Nanobody design against a PemK/MazF family toxin

The target was a bacterial PemK/MazF family toxin from a type II toxin-antitoxin system.

Target sequence: MGNPKPVRSEVWLIDFGIAAKVRPALVVSEPYGDEDRALIGVIPHTTSIRGSQYEIQIDLPFLKRKGAFLLQGFVTVPPPYFVKKLGMLSESQMKLIENGLKDWLRL

Starting nanobody (VHH): EVQLVESGGGLVQAGGSLRLFCAASGFTVSDDYMAWLRQAPGKRREWVALIDDDGELWYADSVKDRFTISRDNAKNTVSLQMNSLKPEDTAIYFCARIDLSDDNLWGQGTQVTVSS

Predicted complex (target, then binder):
Amino acid sequence: MGNPKPVRSEVWLIDFGIAAKVRPALVVSEPYGDEDRALIGVIPHTTSIRGSQYEIQIDLPFLKRKGAFLLQGFVTVPPPYFVKKLGMLSESQMKLIENGLKDWLRL
Amino acid sequence: EVQLVESGGGLVQAGGSLRLFCAASGFTVSDDYMAWLRQAPGKRREWVALIDDDGELWYADSVKDRFTISRDNAKNTVSLQMNSLKPEDTAIYFCARIDLSDDNLWGQGTQVTVSS
Repeated sequence: MGNPKPVRSEVWLIDFGIAAKVRPALVVSEPYGDEDRALIGVIPHTTSIRGSQYEIQIDLPFLKRKGAFLLQGFVTVPPPYFVKKLGMLSESQMKLIENGLKDWLRL
Repeated sequence: EVQLVESGGGLVQAGGSLRLFCAASGFTVSDDYMAWLRQAPGKRREWVALIDDDGELWYADSVKDRFTISRDNAKNTVSLQMNSLKPEDTAIYFCARIDLSDDNLWGQGTQVTVSS
């Protein structure tokens, strides 16, 4: 794994460690600097869709299974949890995520 | 019924080689990402090698140029060739199917022990 510095809008395969959960997740945080904690904010992708307003469905060629980014699953993870970059969202797709986060968090 | 069964583990001298096999049933190994992970006592599990559904390969830096993951679609198996083994390679090795869903599949693991 050459240089694991995930960037906002990238989707990565992430090993969350608990109960053998390994799944795609979207990076939504800004890059951290030297004075910050080495923690990256991510929104996991789930194939267990319930129809929640906080499930954002985005069709991506590198995610072949139907699913959604679950805003309520937001978590920060350290760099060693990142396994492999899968792809990126477009600017318009990121807007859908950002608007959902604003609604969820009343920002 | 979907299953992954690992084999080929054992005791080997440092500098030696070992080949692990992972037999899949109930699904086709070329349809998903397949991976080898390992876990040593008291440590977080470590990703060792991965082959995606397009055949793209990934290796952890600690095993790069020493280990080779490969897929045999006719036998529905994934293997891990491990050369130039070191004591720090000692671990339980797991085969995994990563289908990018909530339901990842793991084997039960095979022990590899590298003596100095």

The site combined strands and loops, with hydrophobic target residues (L13, V22, P24, V83) lying among basic ones (K21, K64, R65, K84) and the acidic D15. Numbering is sequential along each chain and follows no antibody scheme.

All structures and binding outcomes were computed, not measured. Each candidate was made from, and compared with, the best design so far, called the template.

1. With D102Y and L104 in place of N104 (N104L), both in CDR3, computed binding went up, and this candidate became the template. D102 had formed a salt bridge with target R23 and hydrogen bonds around target T46 to S48. Tyrosine instead spread across target R23, P24, H45, T46, T47 and R65, while L104 lay against target V22. Their backbones paired with target V22 and A20, respectively. Broader packing probably helped, though neither swap was isolated.

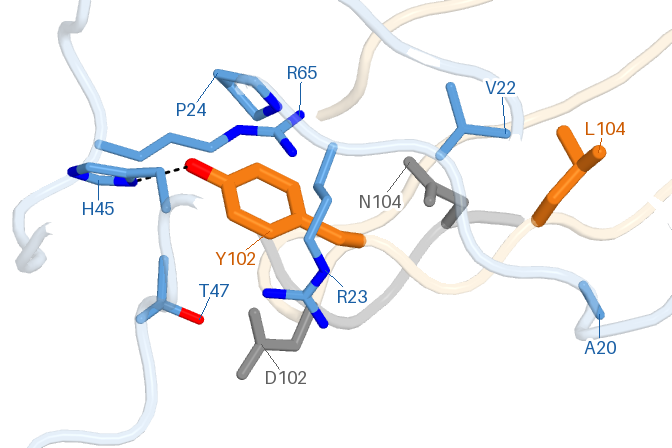
D102Y and N104L near target A20, V22, R23 and P24, with old side chains gray, new ones orange and target residues blue. These views use one predicted model apiece and draw its polar contacts as dashes; some don't hold up in repeat predictions, and the text doesn't count them.

2. The CDR3 swaps L100D and Y102D were predicted to diminish binding. Binder position 100 traded packing against target R65 for a salt bridge to it. D102 kept the backbone bond to target V22 and contact with target R23, but lost the ring's other contacts, which the new charge pair apparently could not replace.

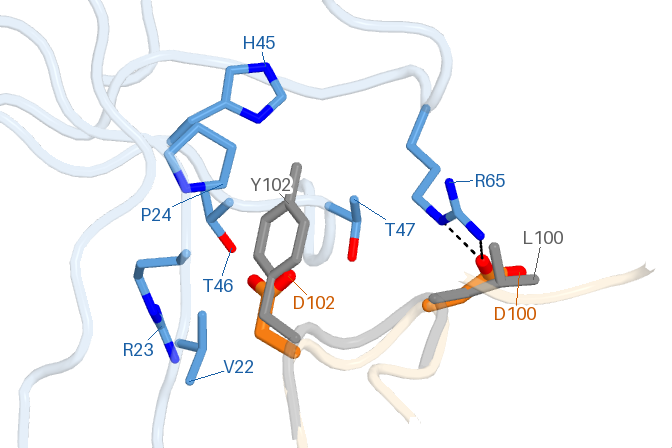
Y102D and L100D beside target V22, R23, P24 and R65.

3. L50P in CDR2 and L100V in CDR3 were expected to reduce affinity. Proline lost the leucine's light contact with target L13 and K84. V100 only grazed target K64 and R65, and the backbone bond to target T47 disappeared. The binder shifted, perhaps because proline constrained its backbone or valine had less reach.

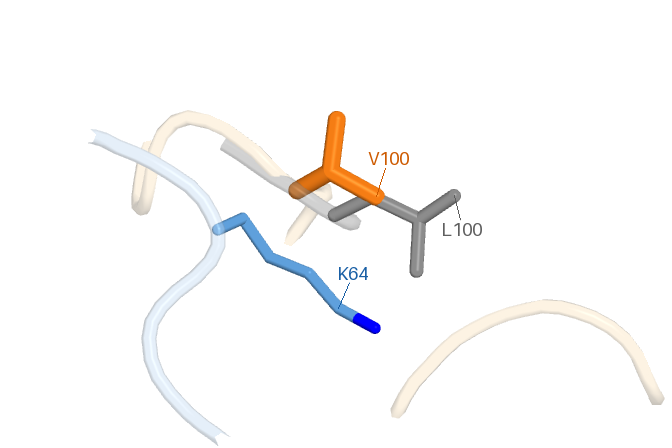
L100V near target K64, with the old binder laid onto the new pose.

4. Pairing Y33L in CDR1 with Y102D sent computed binding sharply down. Y33 had rested against target R65, whereas leucine merely brushed target L86. D102 hydrogen-bonded to target T46 and S48 but lacked the tyrosine's packing and backbone bond to target V22. Losing both rings probably left too little surface in contact.

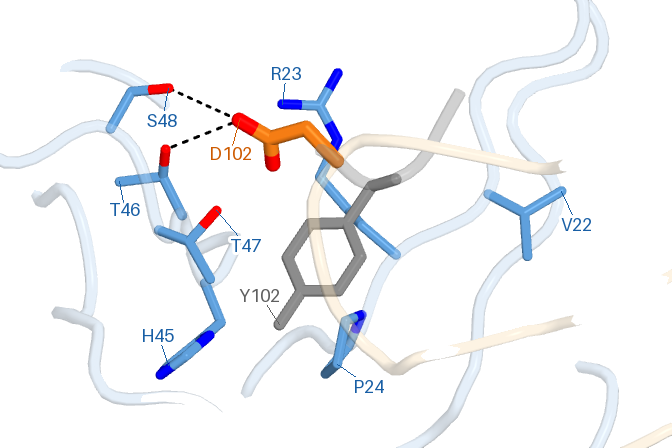
Y102D among target V22, P24, T46 and S48.

5. S101F with Y102D was predicted to diminish binding greatly. In the template, these CDR3 residues had made backbone bonds to target K21 and V22. The candidate could not be placed reliably, so no new contacts were available to explain the loss.

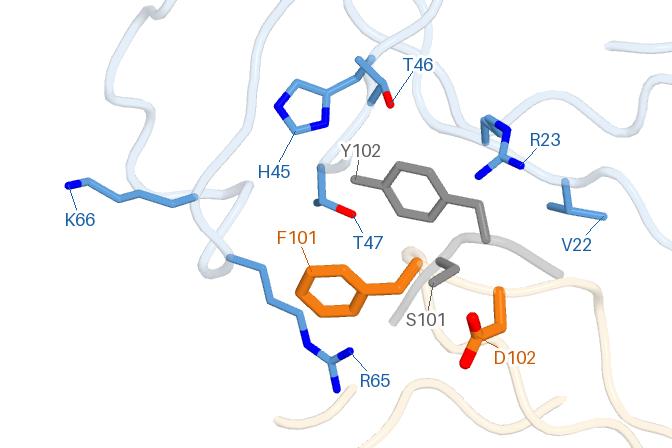
Y102D and S101F with target V22, R23, H45 and R65.

6. W58Y in CDR2 and L100Q in CDR3 were expected to enhance affinity, and both were carried forward. The smaller ring at binder position 58 left target V83 but stayed against target K84. Glutamine gave up the leucine's contacts with target T47 and R65 and hydrogen-bonded to target K64, plausibly suiting that charged loop. The binder also shifted, bringing its W47 and L50 against target M1, so the gain may have reflected the whole rearrangement.

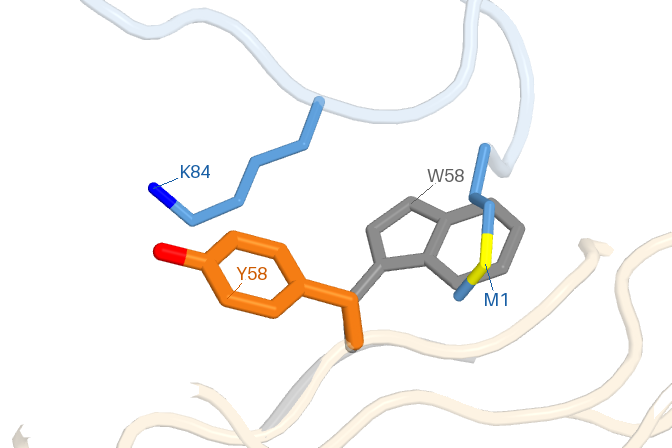
W58Y near target M1 and K84, with the old binder laid onto the new pose.

7. Computed binding went up with the CDR1 swaps T28N and Y33D, which joined the template. Binder position 28 had no steady contact before or after. Position 33 exchanged packing against target L13 for a salt bridge with target K84, and the binder's S101 and Y102 regained backbone bonds to target K21 and V22. Charge pairing was a plausible cause, although Y33D was not tried alone.

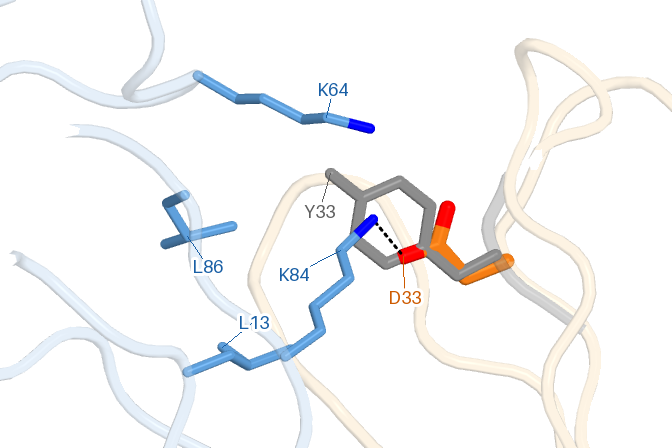
Y33D among target L13, K64, K84 and L86.

8. L50F in CDR2 and I98K in CDR3 were expected to reduce affinity severely. L50 had touched target M1, and I98 had lain against target V22. No dependable arrangement emerged for the candidate. Extra bulk or a charge beside hydrophobic surface may have been responsible, but neither could be checked against contacts.

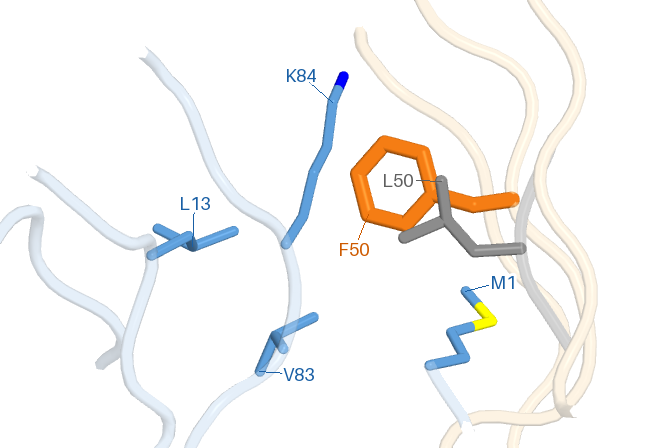
L50F with target M1, L13, V83 and K84.

9. The single CDR3 swap S101L left computed binding about level, and the template kept serine. A hydrogen bond to target R65 became a packing contact, while the backbone bond to target K21 survived. Binder Y102 lost its bond to the backbone of target K64. Either side chain seemed acceptable here.

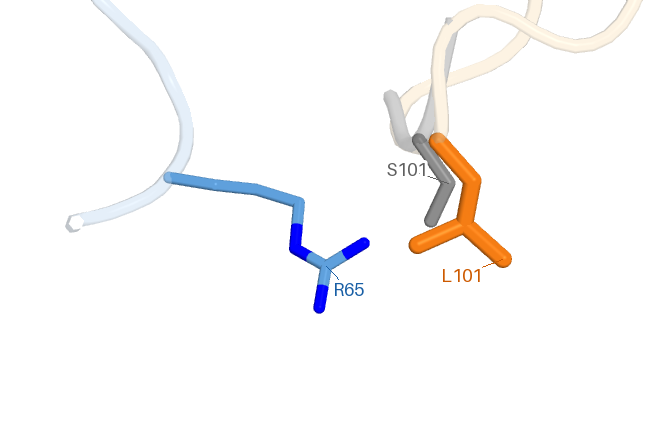
S101L beside target R65.

10. After Y59P in CDR2 and L104Q in CDR3, computed binding went far down. L104 had covered target A20, K21 and V22 and paired with the A20 backbone, whereas glutamine engaged only V22. Proline lost a faint contact with target M1. The binder moved, and its framework residues R45 and W47 lost their original bonds to target D15. Added polarity, backbone strain or both could have been the cause.

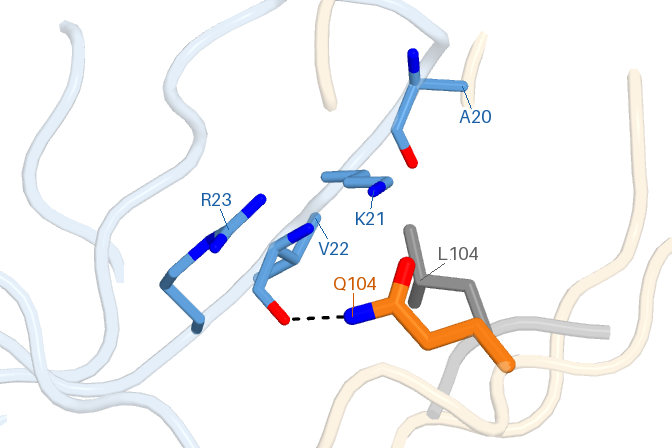
L104Q near target A20, K21 and V22, with the old binder laid onto the new pose.

11. Y58K alone, in CDR2, was predicted to diminish binding. Lysine kept the tyrosine's contact with target M1 but not with target K84, which also lost its salt bridge to binder D52. A positive charge probably suited the neighbourhood of that lysine less well than an aromatic ring did.

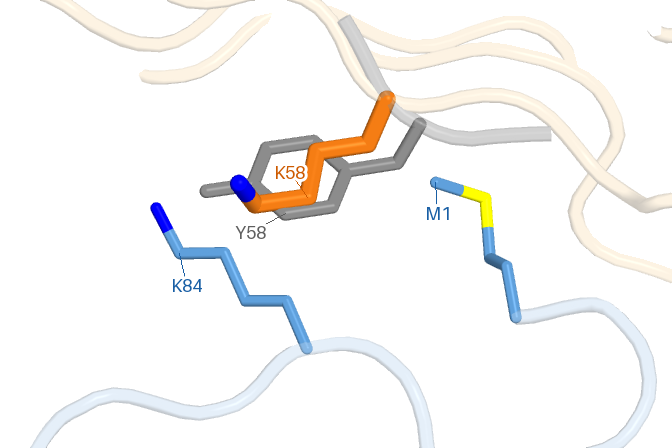
Y58K beside target M1 and K84.

12. Q100E in CDR3 made little difference to expected affinity and was not kept. Glutamate still leaned against target K64 but lost the glutamine's hydrogen bond, and no salt bridge appeared. Simply placing an acid near a lysine was apparently not enough.

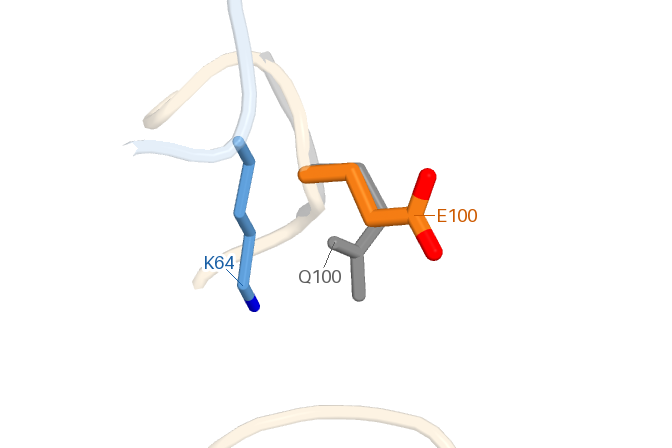
Q100E beside target K64.

13. Restoring the starting residues through Y58W and Y102D drove computed binding steeply down. Tryptophan met target V83 and K84 instead of M1 and K84. Aspartate retained the backbone bond to target V22 but lost the ring's packing over target L13, V22 and P24, a patch likely ill suited to a charge. The binder shifted, and its D33 lost the salt bridge to target K84.

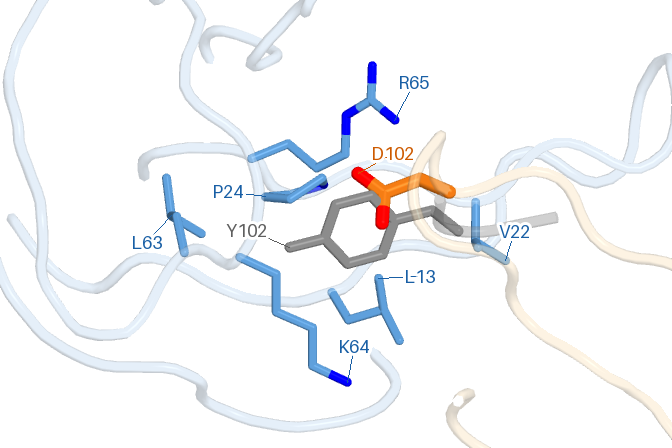
Y102D near target L13, V22, P24 and K64.

14. D33Q in CDR1 with Y102R in CDR3 was expected to reduce affinity greatly. The swaps removed an acid paired with target K84 and the ring covering target L13, V22 and P24. Either loss might have mattered, but the modelled complex was too uncertain to show new contacts.

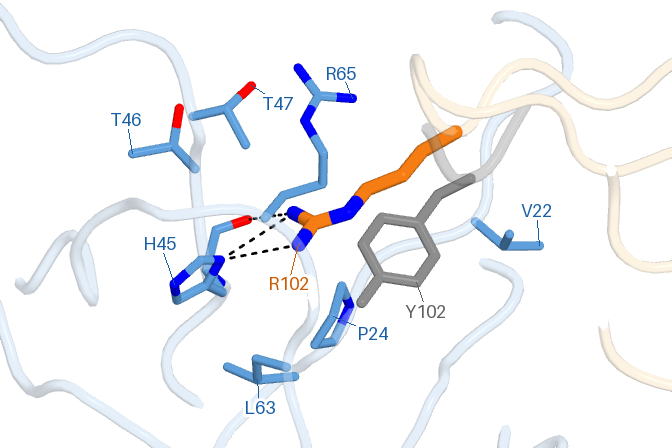
Y102R with target V22, P24, L63 and R65.

15. On its own, L104K in CDR3 was predicted to diminish binding sharply. Lysine gained a salt bridge to target D15 and hydrogen bonds to the backbone of target G17 and A20. However, the leucine's backbone pairing and packing with A20 vanished, as did the bond from binder S101 to target K21. The new polar contacts seemed a poor trade for a closely seated CDR3.

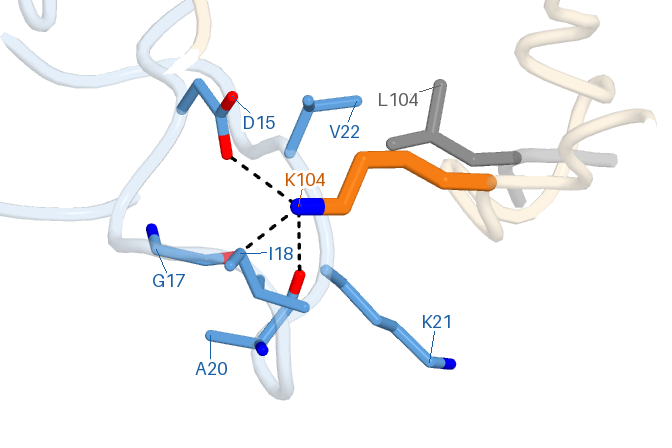
L104K among target D15, G17, A20, K21 and V22.

16. Computed binding went far down for D103Y with L104K. Tyrosine gave up the aspartate's salt bridge to target K21 and only skimmed target A20 and V22. In a shifted pose, K104 lost the leucine's contacts and sat near target R65, where like charges probably repelled.

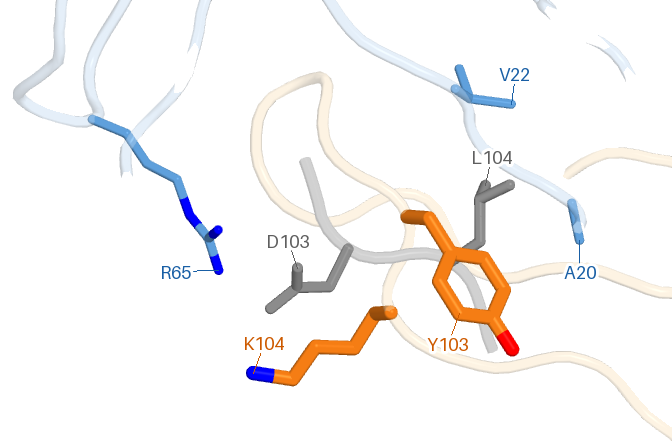
L104K and D103Y near target A20, V22 and R65, with the old binder laid onto the new pose.

17. D52W in CDR2 and Y102H in CDR3 were expected to reduce affinity by a wide margin. D52 had formed a salt bridge with target K84, which tryptophan could not supply. Histidine offered target L13, V22 and P24 a smaller, more polar ring. These remained possible reasons only, since the candidate's placement was unresolved.

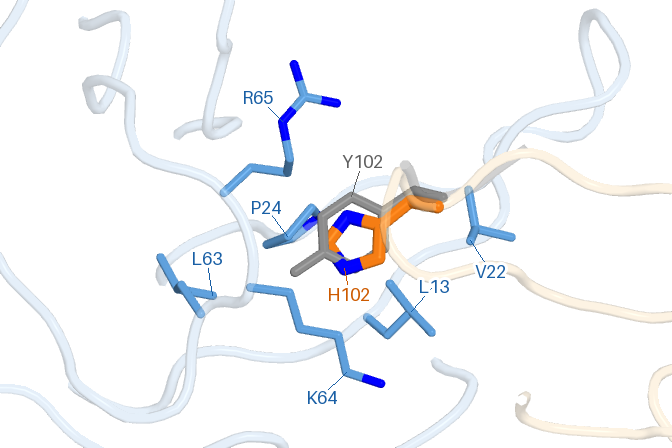
Y102H near target L13, V22 and P24, with the variant laid onto the template's pose.

18. L104V in CDR3 was predicted to boost binding and entered the template. Valine kept the backbone pairing with target A20 and packing against target A20 and K21, while releasing target V22. Elsewhere, binder D33 and L50 settled against target K84, and binder Y58 reached target P4. The shorter hydrophobic side chain may have let the wider interface fit more closely.

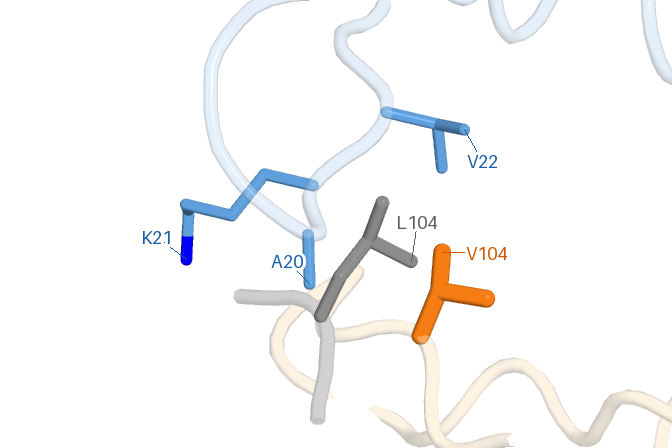
L104V beside target A20, K21 and V22.

19. With the CDR2 swaps L50E and D52L, computed binding went steeply down. Both original residues had pressed against target K84, and D52 had also formed a salt bridge with it. The candidate gave no trustworthy pose to interpret, but the result suggested that the acidic and hydrophobic positions were not interchangeable.

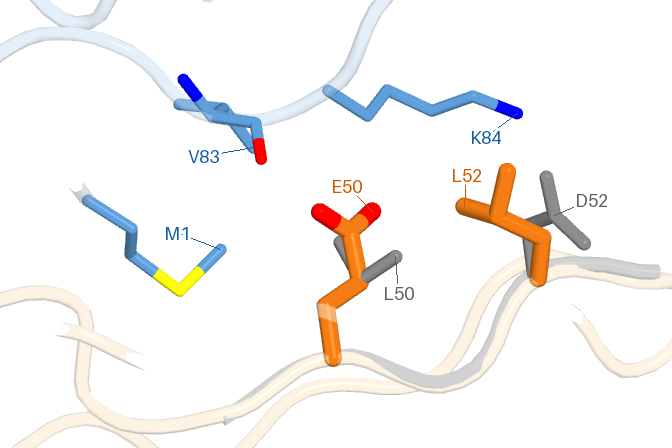
L50E and D52L near target M1, V83 and K84, with the variant laid onto the template's pose.

Candidate 18 was the best overall, with a confidently modelled interface and predicted binding far above that of the start. It carried T28N, Y33D, W58Y, L100Q, D102Y and N104V.

Final sequence: EVQLVESGGGLVQAGGSLRLFCAASGFNVSDDDMAWLRQAPGKRREWVALIDDDGELYYADSVKDRFTISRDNAKNTVSLQMNSLKPEDTAIYFCARIDQSYDVLWGQGTQVTVSS

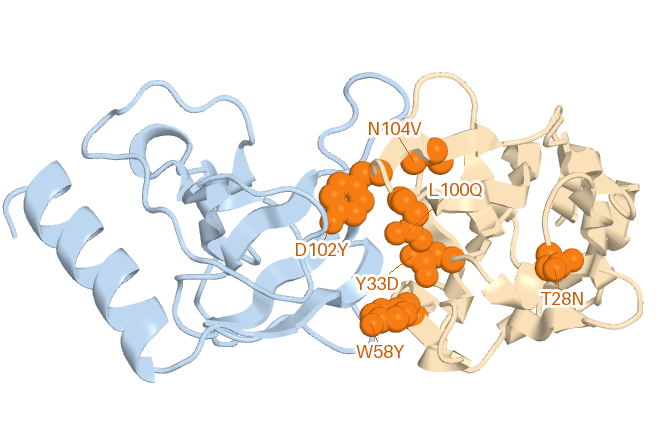
The final complex, with the target pale blue, the binder pale orange and side chains that differ from the start as orange spheres.

The predictions favored a CDR3 whose backbone bonded along target A20 to V22. Within it, they favored tyrosine at 102 over target L13, V22 and P24, and a compact hydrophobic residue at 104, with valine ahead of leucine. The best design also kept I98 against target V22 and D103 paired with target K21. Binder positions 100 and 101 were more tolerant, accepting glutamate and leucine, respectively.

Around target K84, the favored binder arrangement was aspartate at 33 and 52, leucine at 50 and tyrosine at 58. Framework residues R44, R45 and W47 engaged target D15, although they were never varied.

The clearest swaps to avoid were lysine at binder position 58 or 104, each of which lowered predicted binding alone. The predictions also disfavored every candidate that replaced Y102, removed the acid at 33, 52 or 103, put lysine at 98, or put proline at 50 or 59. Those swaps always came with another, so their individual costs remained uncertain.